# Fitting an antibody to a PqqD family chaperone

A tyrosine on a beta strand lies between the antibody's heavy and light chains, contacted by both. It belongs to the target, a PqqD family chaperone of lasso peptide biosynthesis. All structures, and the effects of every sequence change, are computed rather than measured.

Target sequence: MSHTFALMPHVSLAETDDGAVLLHERTGRYWQLNATGLSVLRRLTGGDTPEQAASALASQHALPETRARDDVAALLASLRSADLLRESR

Starting antibody Fv: VH: QVQLVQSGAEVKKPGSSVKVSCKASGYTFTSFFISWVRQAPGQGLEYLGYIFPKRGVANYNDKFKGRVTITADKSTSTAYMELSSLRSEDTAVYYCARANPYSFRYSLDVWGQGTMVTVSS VL: DVVMTQSPLSLPVTLGQPASISCRSSQSLDKLFGYTYLYWFQQRPGQSPRRLIYKVSNRDSGVPDRFSGSGSGTDFTLKISRVEAEDVGVYYCMQELNDRPTFGQGTKLEIK

Antibody residues carry H: or L: for the heavy or light chain, and target residues have no prefix. Numbering is sequential along each chain. Each step modifies the running best, initially the starting design, and only improvements are carried forward.

## 1. L:L32Y + L:R100G

L:Leu32 rests against Asp71 and hydrogen-bonds through its backbone to Asn34, while L:Arg100 sits near the similarly charged Arg29. What would you anticipate for binding from these replacements?

A predicted decline. L:Tyr32 adds contact with Leu57, but L:Gly100 makes no lasting contact and H:Pro101 loses its backbone bond to Gln32. Glycine may loosen the loop, though either replacement could be responsible.

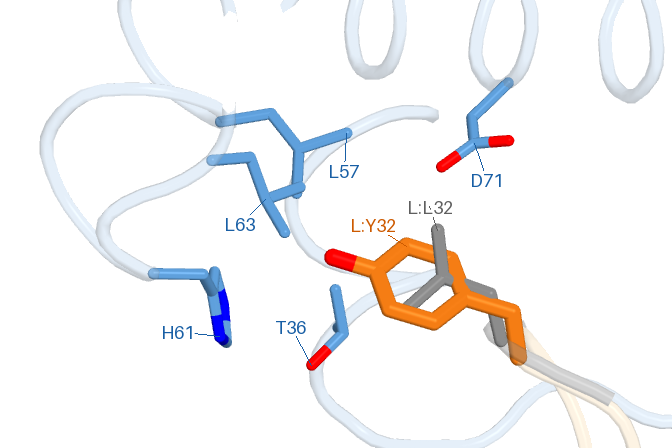
L:L32Y near Leu57 and Asp71, with the old side chain gray, the new one orange and target residues blue. Each close-up shows one of several predicted models, with close polar atoms joined by dashes; some don't hold up in repeat predictions, and the text doesn't count them.

## 2. H:V57W + L:G34E

H:Val57 touches Thr27 and Gly28, and the backbone of L:Gly34 bonds to Asn34. Do the replacements leave affinity where it was?

No, predicted affinity rises greatly, and this becomes the running best. H:Trp57 spreads across Leu23, Glu25 and Gly28 and bonds to the Glu25 backbone. L:Glu34 keeps the Asn34 bond. The broad indole plausibly covers this surface better than valine, but the pair must share the credit.

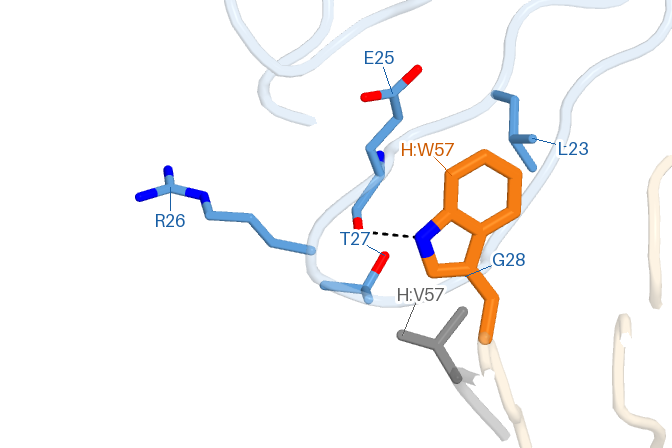
H:V57W with Leu23, Glu25, Thr27 and Gly28.

## 3. L:F33L + L:P101R

L:Phe33 nestles among Thr36, Gly37, Leu57, Asp71 and Leu75, its backbone bonded to that of Asn34. L:Pro101 has no consistent target contact. How does this pair look for binding?

Poor; modelled binding deteriorates. L:Leu33 keeps the same neighbours and L:Arg101 bonds to Tyr30. Leucine may fill the space less fully, or losing proline may relax a useful loop shape; the contacts do not settle it.

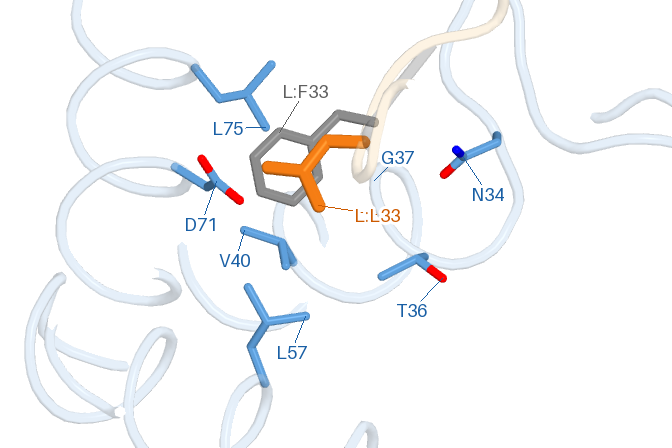
L:F33L among Thr36, Gly37, Leu57, Asp71 and Leu75.

## 4. L:F33Y + L:K55R

L:Phe33 occupies that same pocket between helices, and L:Lys55 forms a salt bridge with Asp18. In what direction, if any, would these replacements move binding?

Sharply downward, in the prediction. L:Arg55 preserves the salt bridge. L:Tyr33 keeps its backbone bond but now lies against Ala74 and Leu75, having left Thr36, Gly37, Leu57 and Asp71. The pocket probably accommodates the added hydroxyl poorly.

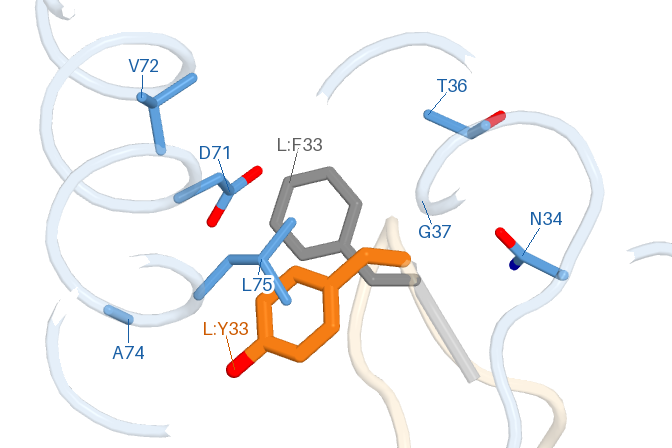
L:F33Y with Thr36, Gly37, Ala74 and Leu75.

## 5. H:Y102F + L:D99E

H:Tyr102 covers Ala14, Thr16 and Val21. L:Asp99 lies against Arg29 and Tyr30, forming a salt bridge with the first and bonding to the backbone of the second. What would you expect from these conservative replacements?

A large predicted decline. H:Phe102 loses Thr16, and L:Glu99 keeps the salt bridge but loses the Tyr30 backbone bond. The tyrosine hydroxyl, aspartate's shorter reach, or both may matter.

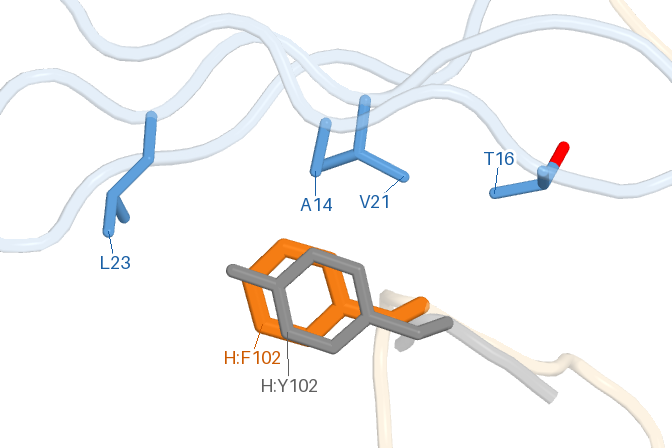
H:Y102F beside Ala14, Thr16 and Val21.

## 6. L:F33Y + L:R100K

L:Phe33 sits in the helical pocket, and L:Arg100 touches Arg29 despite their like charges. Does affinity survive these replacements intact?

No, computed affinity drops steeply. L:Tyr33 retains Gly37, Asp71 and Leu75 but loses Thr36 and Leu57. L:Lys100 keeps the positive charge near Arg29 without the packing. Another fall with tyrosine casts suspicion on its hydroxyl, although neither step isolates it.

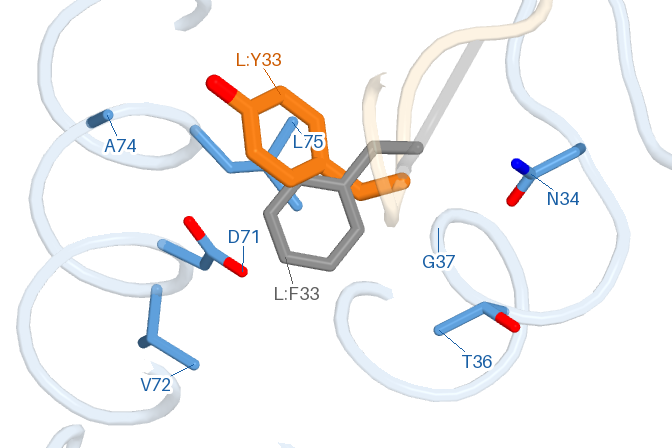
L:F33Y with Gly37, Asp71 and Leu75.

## 7. H:Y50E + L:F33H

H:Tyr50 lies against Gly28 and Tyr30 and bonds to the Gly28 backbone, while L:Phe33 fills its pocket. What are the prospects for binding?

Very poor; predicted binding deteriorates greatly. The complex is too uncertain for new contacts to be read. Both replacements put more polar groups where aromatic rings packed, which may explain the loss.

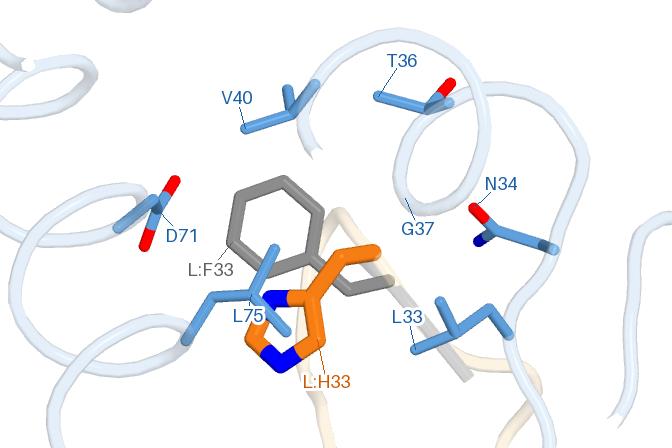
L:F33H with Asn34, Thr36, Gly37 and Leu75.

## 8. L:E34G + L:Y35N

L:Glu34 bonds through its backbone to Asn34. L:Tyr35 bonds to Thr16, pairs backbones with Gln32, and touches Asp18, Gln32, Leu33 and Asn34. Which way, if any, would binding move?

Downward, as modelled. L:Gly34 keeps its bond, while L:Asn35 touches Asn34 and bonds to the Asp18 backbone. Nearby, L:Lys31 loses its bond to Asn34. Restoring glycine may make this loop too flexible, though the smaller neighbour could contribute.

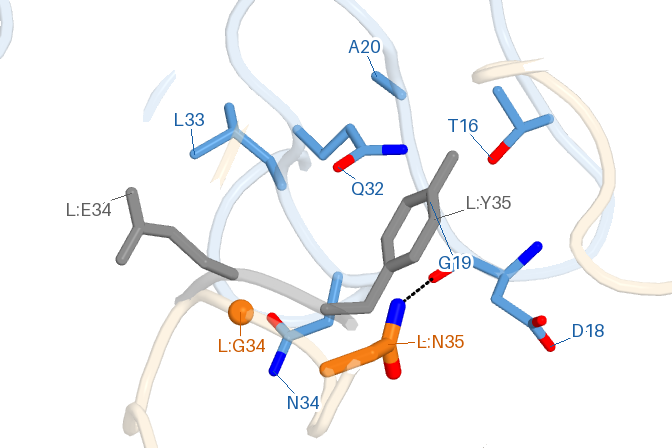
L:E34G + L:Y35N near Thr16, Asp18, Gln32 and Asn34.

## 9. L:L97S + L:R100W

L:Leu97 only grazes Gln32, and L:Arg100 leans on Arg29. If you tried these replacements, what outcome would you anticipate?

A decline in predicted binding. L:Ser97 remains marginal, L:Trp100 finds no stable partner, and the backbone bonds from L:Tyr35 and L:Asn98 to Gln32 disappear. The original residues may support the loop's shape, outweighing any relief from charge repulsion.

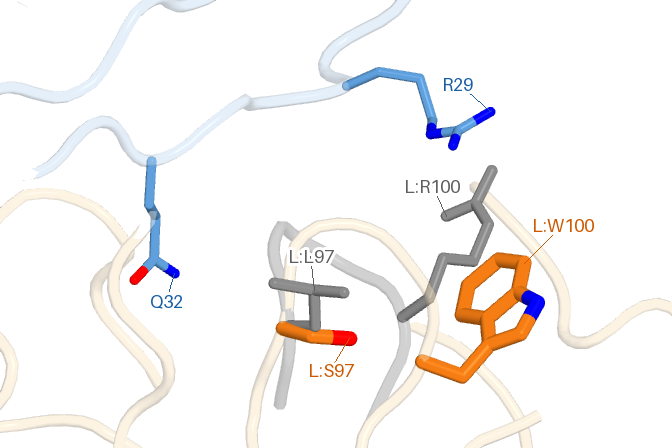
L:L97S + L:R100W with Arg29 and Gln32.

## 10. L:K31Y + L:Y35W

The backbone of L:Lys31 bonds to Asn34, and L:Tyr35 reaches from Thr16 and Asp18 to the Gln32–Asn34 strand. Do these replacements leave affinity intact?

No, predicted affinity falls a long way. L:Tyr31 merely brushes Asn34. L:Trp35 keeps Asp18 and the Gln32 backbone bond but gives up Thr16 and the strand packing. Extra bulk may keep the loop from seating closely.

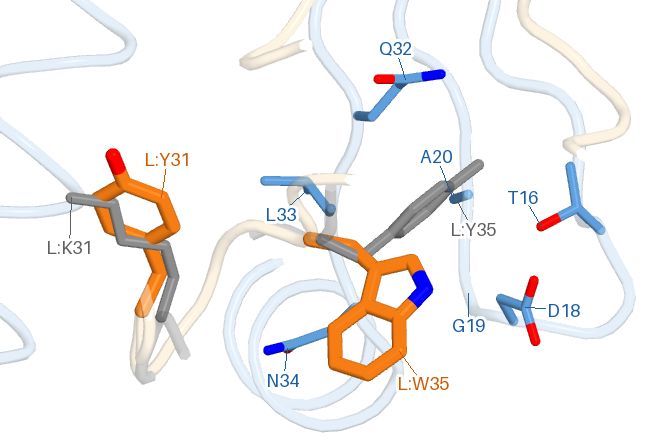
L:K31Y + L:Y35W around Asp18, Gln32 and Asn34.

## 11. L:N98T + L:D99M

L:Asn98 touches Trp31 and hydrogen-bonds to Tyr30 and Gln32. L:Asp99 pairs with Arg29 and bonds to the Tyr30 backbone. How does replacing them look for binding?

Unfavorable; computed binding weakens. L:Thr98 loses regular contact with the target. L:Met99 lies along Arg29, Tyr30 and Trp31, without the salt bridge or hydrogen bond. Nonpolar contact seems an inadequate substitute for polar pairing along this strand.

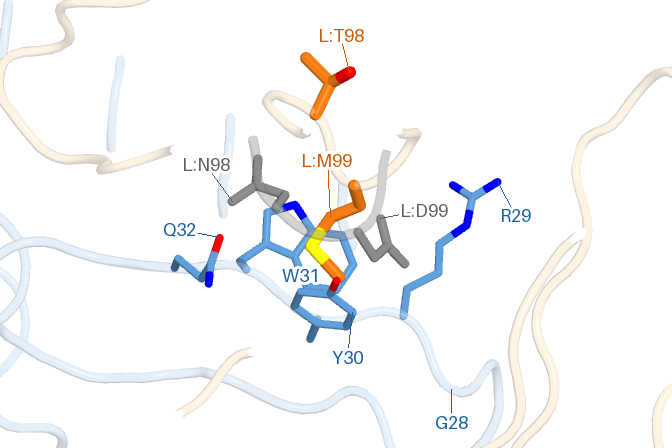
L:N98T + L:D99M along Arg29, Tyr30, Trp31 and Gln32.

## 12. H:W57N + L:F33L

H:Trp57 covers Leu23, Glu25 and Gly28, and L:Phe33 occupies the helical pocket. In what direction, if any, would these replacements take binding?

Far downward, by prediction. H:Asn57 contacts Arg26, Thr27 and Gly28 and bonds to the Arg26 backbone, while L:Leu33 keeps the pocket contacts. The drop exceeds that of step 3, which also includes L:F33L, suggesting that tryptophan's coverage is valuable.

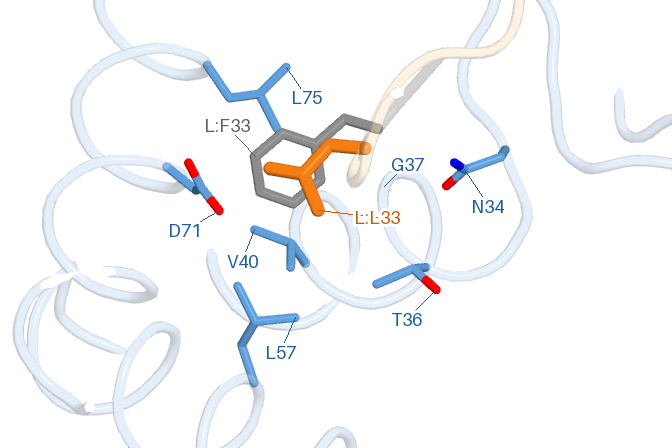
L:F33L with Thr36, Leu57, Asp71 and Leu75.

## 13. L:Y35T + L:K55R

L:Tyr35 contacts Thr16, Asp18 and the Gln32–Asn34 strand, and L:Lys55 pairs with Asp18. What would you expect for binding here?

Essentially no predicted change, so the running best stands. L:Thr35 gives up Thr16 and Asp18 but keeps Gln32 and adds bonds to the Leu33 and Asn34 backbones. L:Arg55 maintains the salt bridge. The new bonds may compensate for the missing ring.

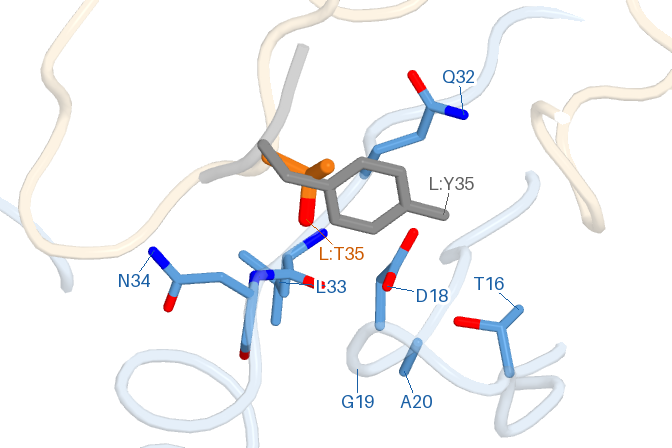
L:Y35T beside Gln32, Leu33 and Asn34.

## 14. H:Y102L + L:N98W

H:Tyr102 rests on Ala14, Thr16 and Val21, while L:Asn98 touches Trp31 and bonds to Tyr30 and Gln32. Is affinity preserved?

No, modelled affinity drops sharply. H:Leu102 reaches only Val21, and L:Trp98 touches Trp31 without the hydrogen bonds. Reduced coverage and lost strand pairing are both plausible causes.

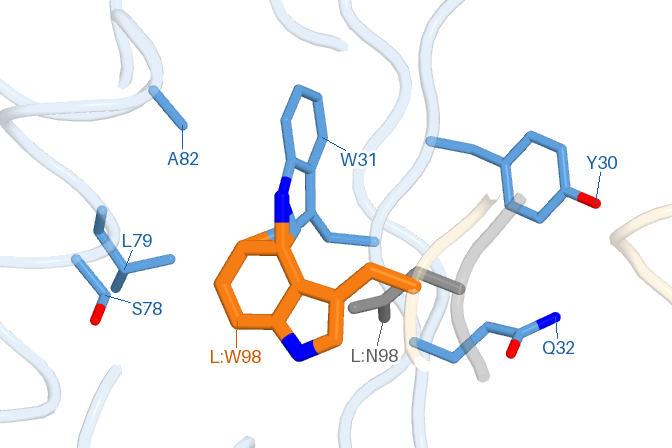
L:N98W near Tyr30, Trp31 and Gln32.

## 15. H:F104P + L:Y35N

H:Phe104 lies against Gln32, which L:Tyr35 also contacts along with Thr16, Asp18, Leu33 and Asn34. How does this pair look for binding?

Promising: predicted binding improves, giving a new running best. H:Pro104 touches Asp18, L:Asn35 touches only Asn34, and L:Tyr37 gains contact with Gln32. The contacts alone hardly explain the gain. Since L:Y35N accompanies a decline in step 8, context seems important: proline may stiffen its loop, and retaining L:Glu34 may help.

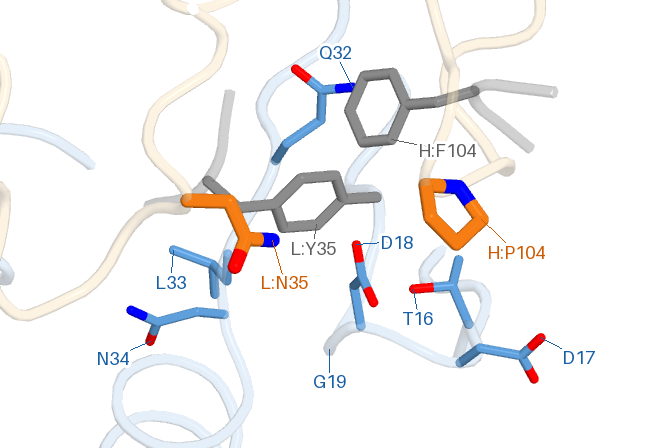
H:F104P + L:Y35N near Asp18, Gln32 and Asn34.

## What this target wants

The best design overall comes from step 15. It carries H:V57W + H:F104P + L:G34E + L:Y35N, has a confidently modelled interface, and is predicted to bind far better than the start.

Final sequence: VH: QVQLVQSGAEVKKPGSSVKVSCKASGYTFTSFFISWVRQAPGQGLEYLGYIFPKRGWANYNDKFKGRVTITADKSTSTAYMELSSLRSEDTAVYYCARANPYSPRYSLDVWGQGTMVTVSS VL: DVVMTQSPLSLPVTLGQPASISCRSSQSLDKLFENTYLYWFQQRPGQSPRRLIYKVSNRDSGVPDRFSGSGSGTDFTLKISRVEAEDVGVYYCMQELNDRPTFGQGTKLEIK

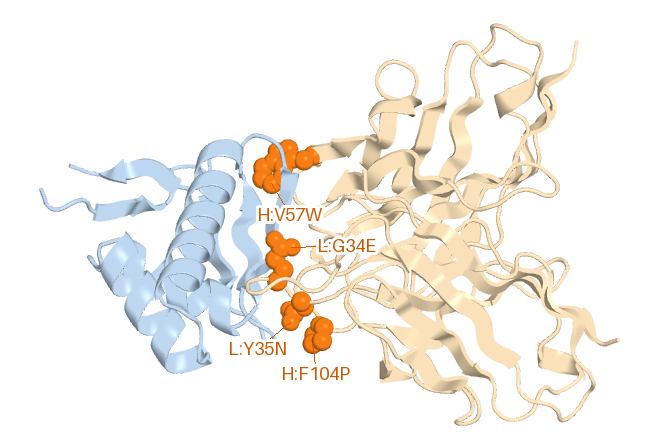
The final complex, with the target pale blue, the binder pale orange and side chains that differ from the start as orange spheres.

Because replacements come in pairs, preferences at single positions remain inferences. The predictions favor aromatic coverage: L:Phe33 in the helical pocket by Gly37, Leu57 and Leu75, H:Trp57 over Leu23 and Glu25, H:Tyr50 against Tyr30, and H:Tyr102 across Ala14, Thr16 and Val21.

Along the Arg29–Asn34 strand, they favor short polar side chains, with L:Asn98 bonding to the Gln32 backbone and L:Asp99 pairing with Arg29. The backbone from L:Leu32 to L:Glu34 holds Asn34, and a positive residue at L:55 meets Asp18. L:35 can be small and polar in a suitable setting, as with H:Pro104.

The predictions discourage smaller or more polar residues at L:33, extra bulk at L:31, L:35 or L:98, and assuming that conservative replacements at H:102 or L:99 are safe. They also give no support to removing L:Arg100 simply because it sits beside a like charge.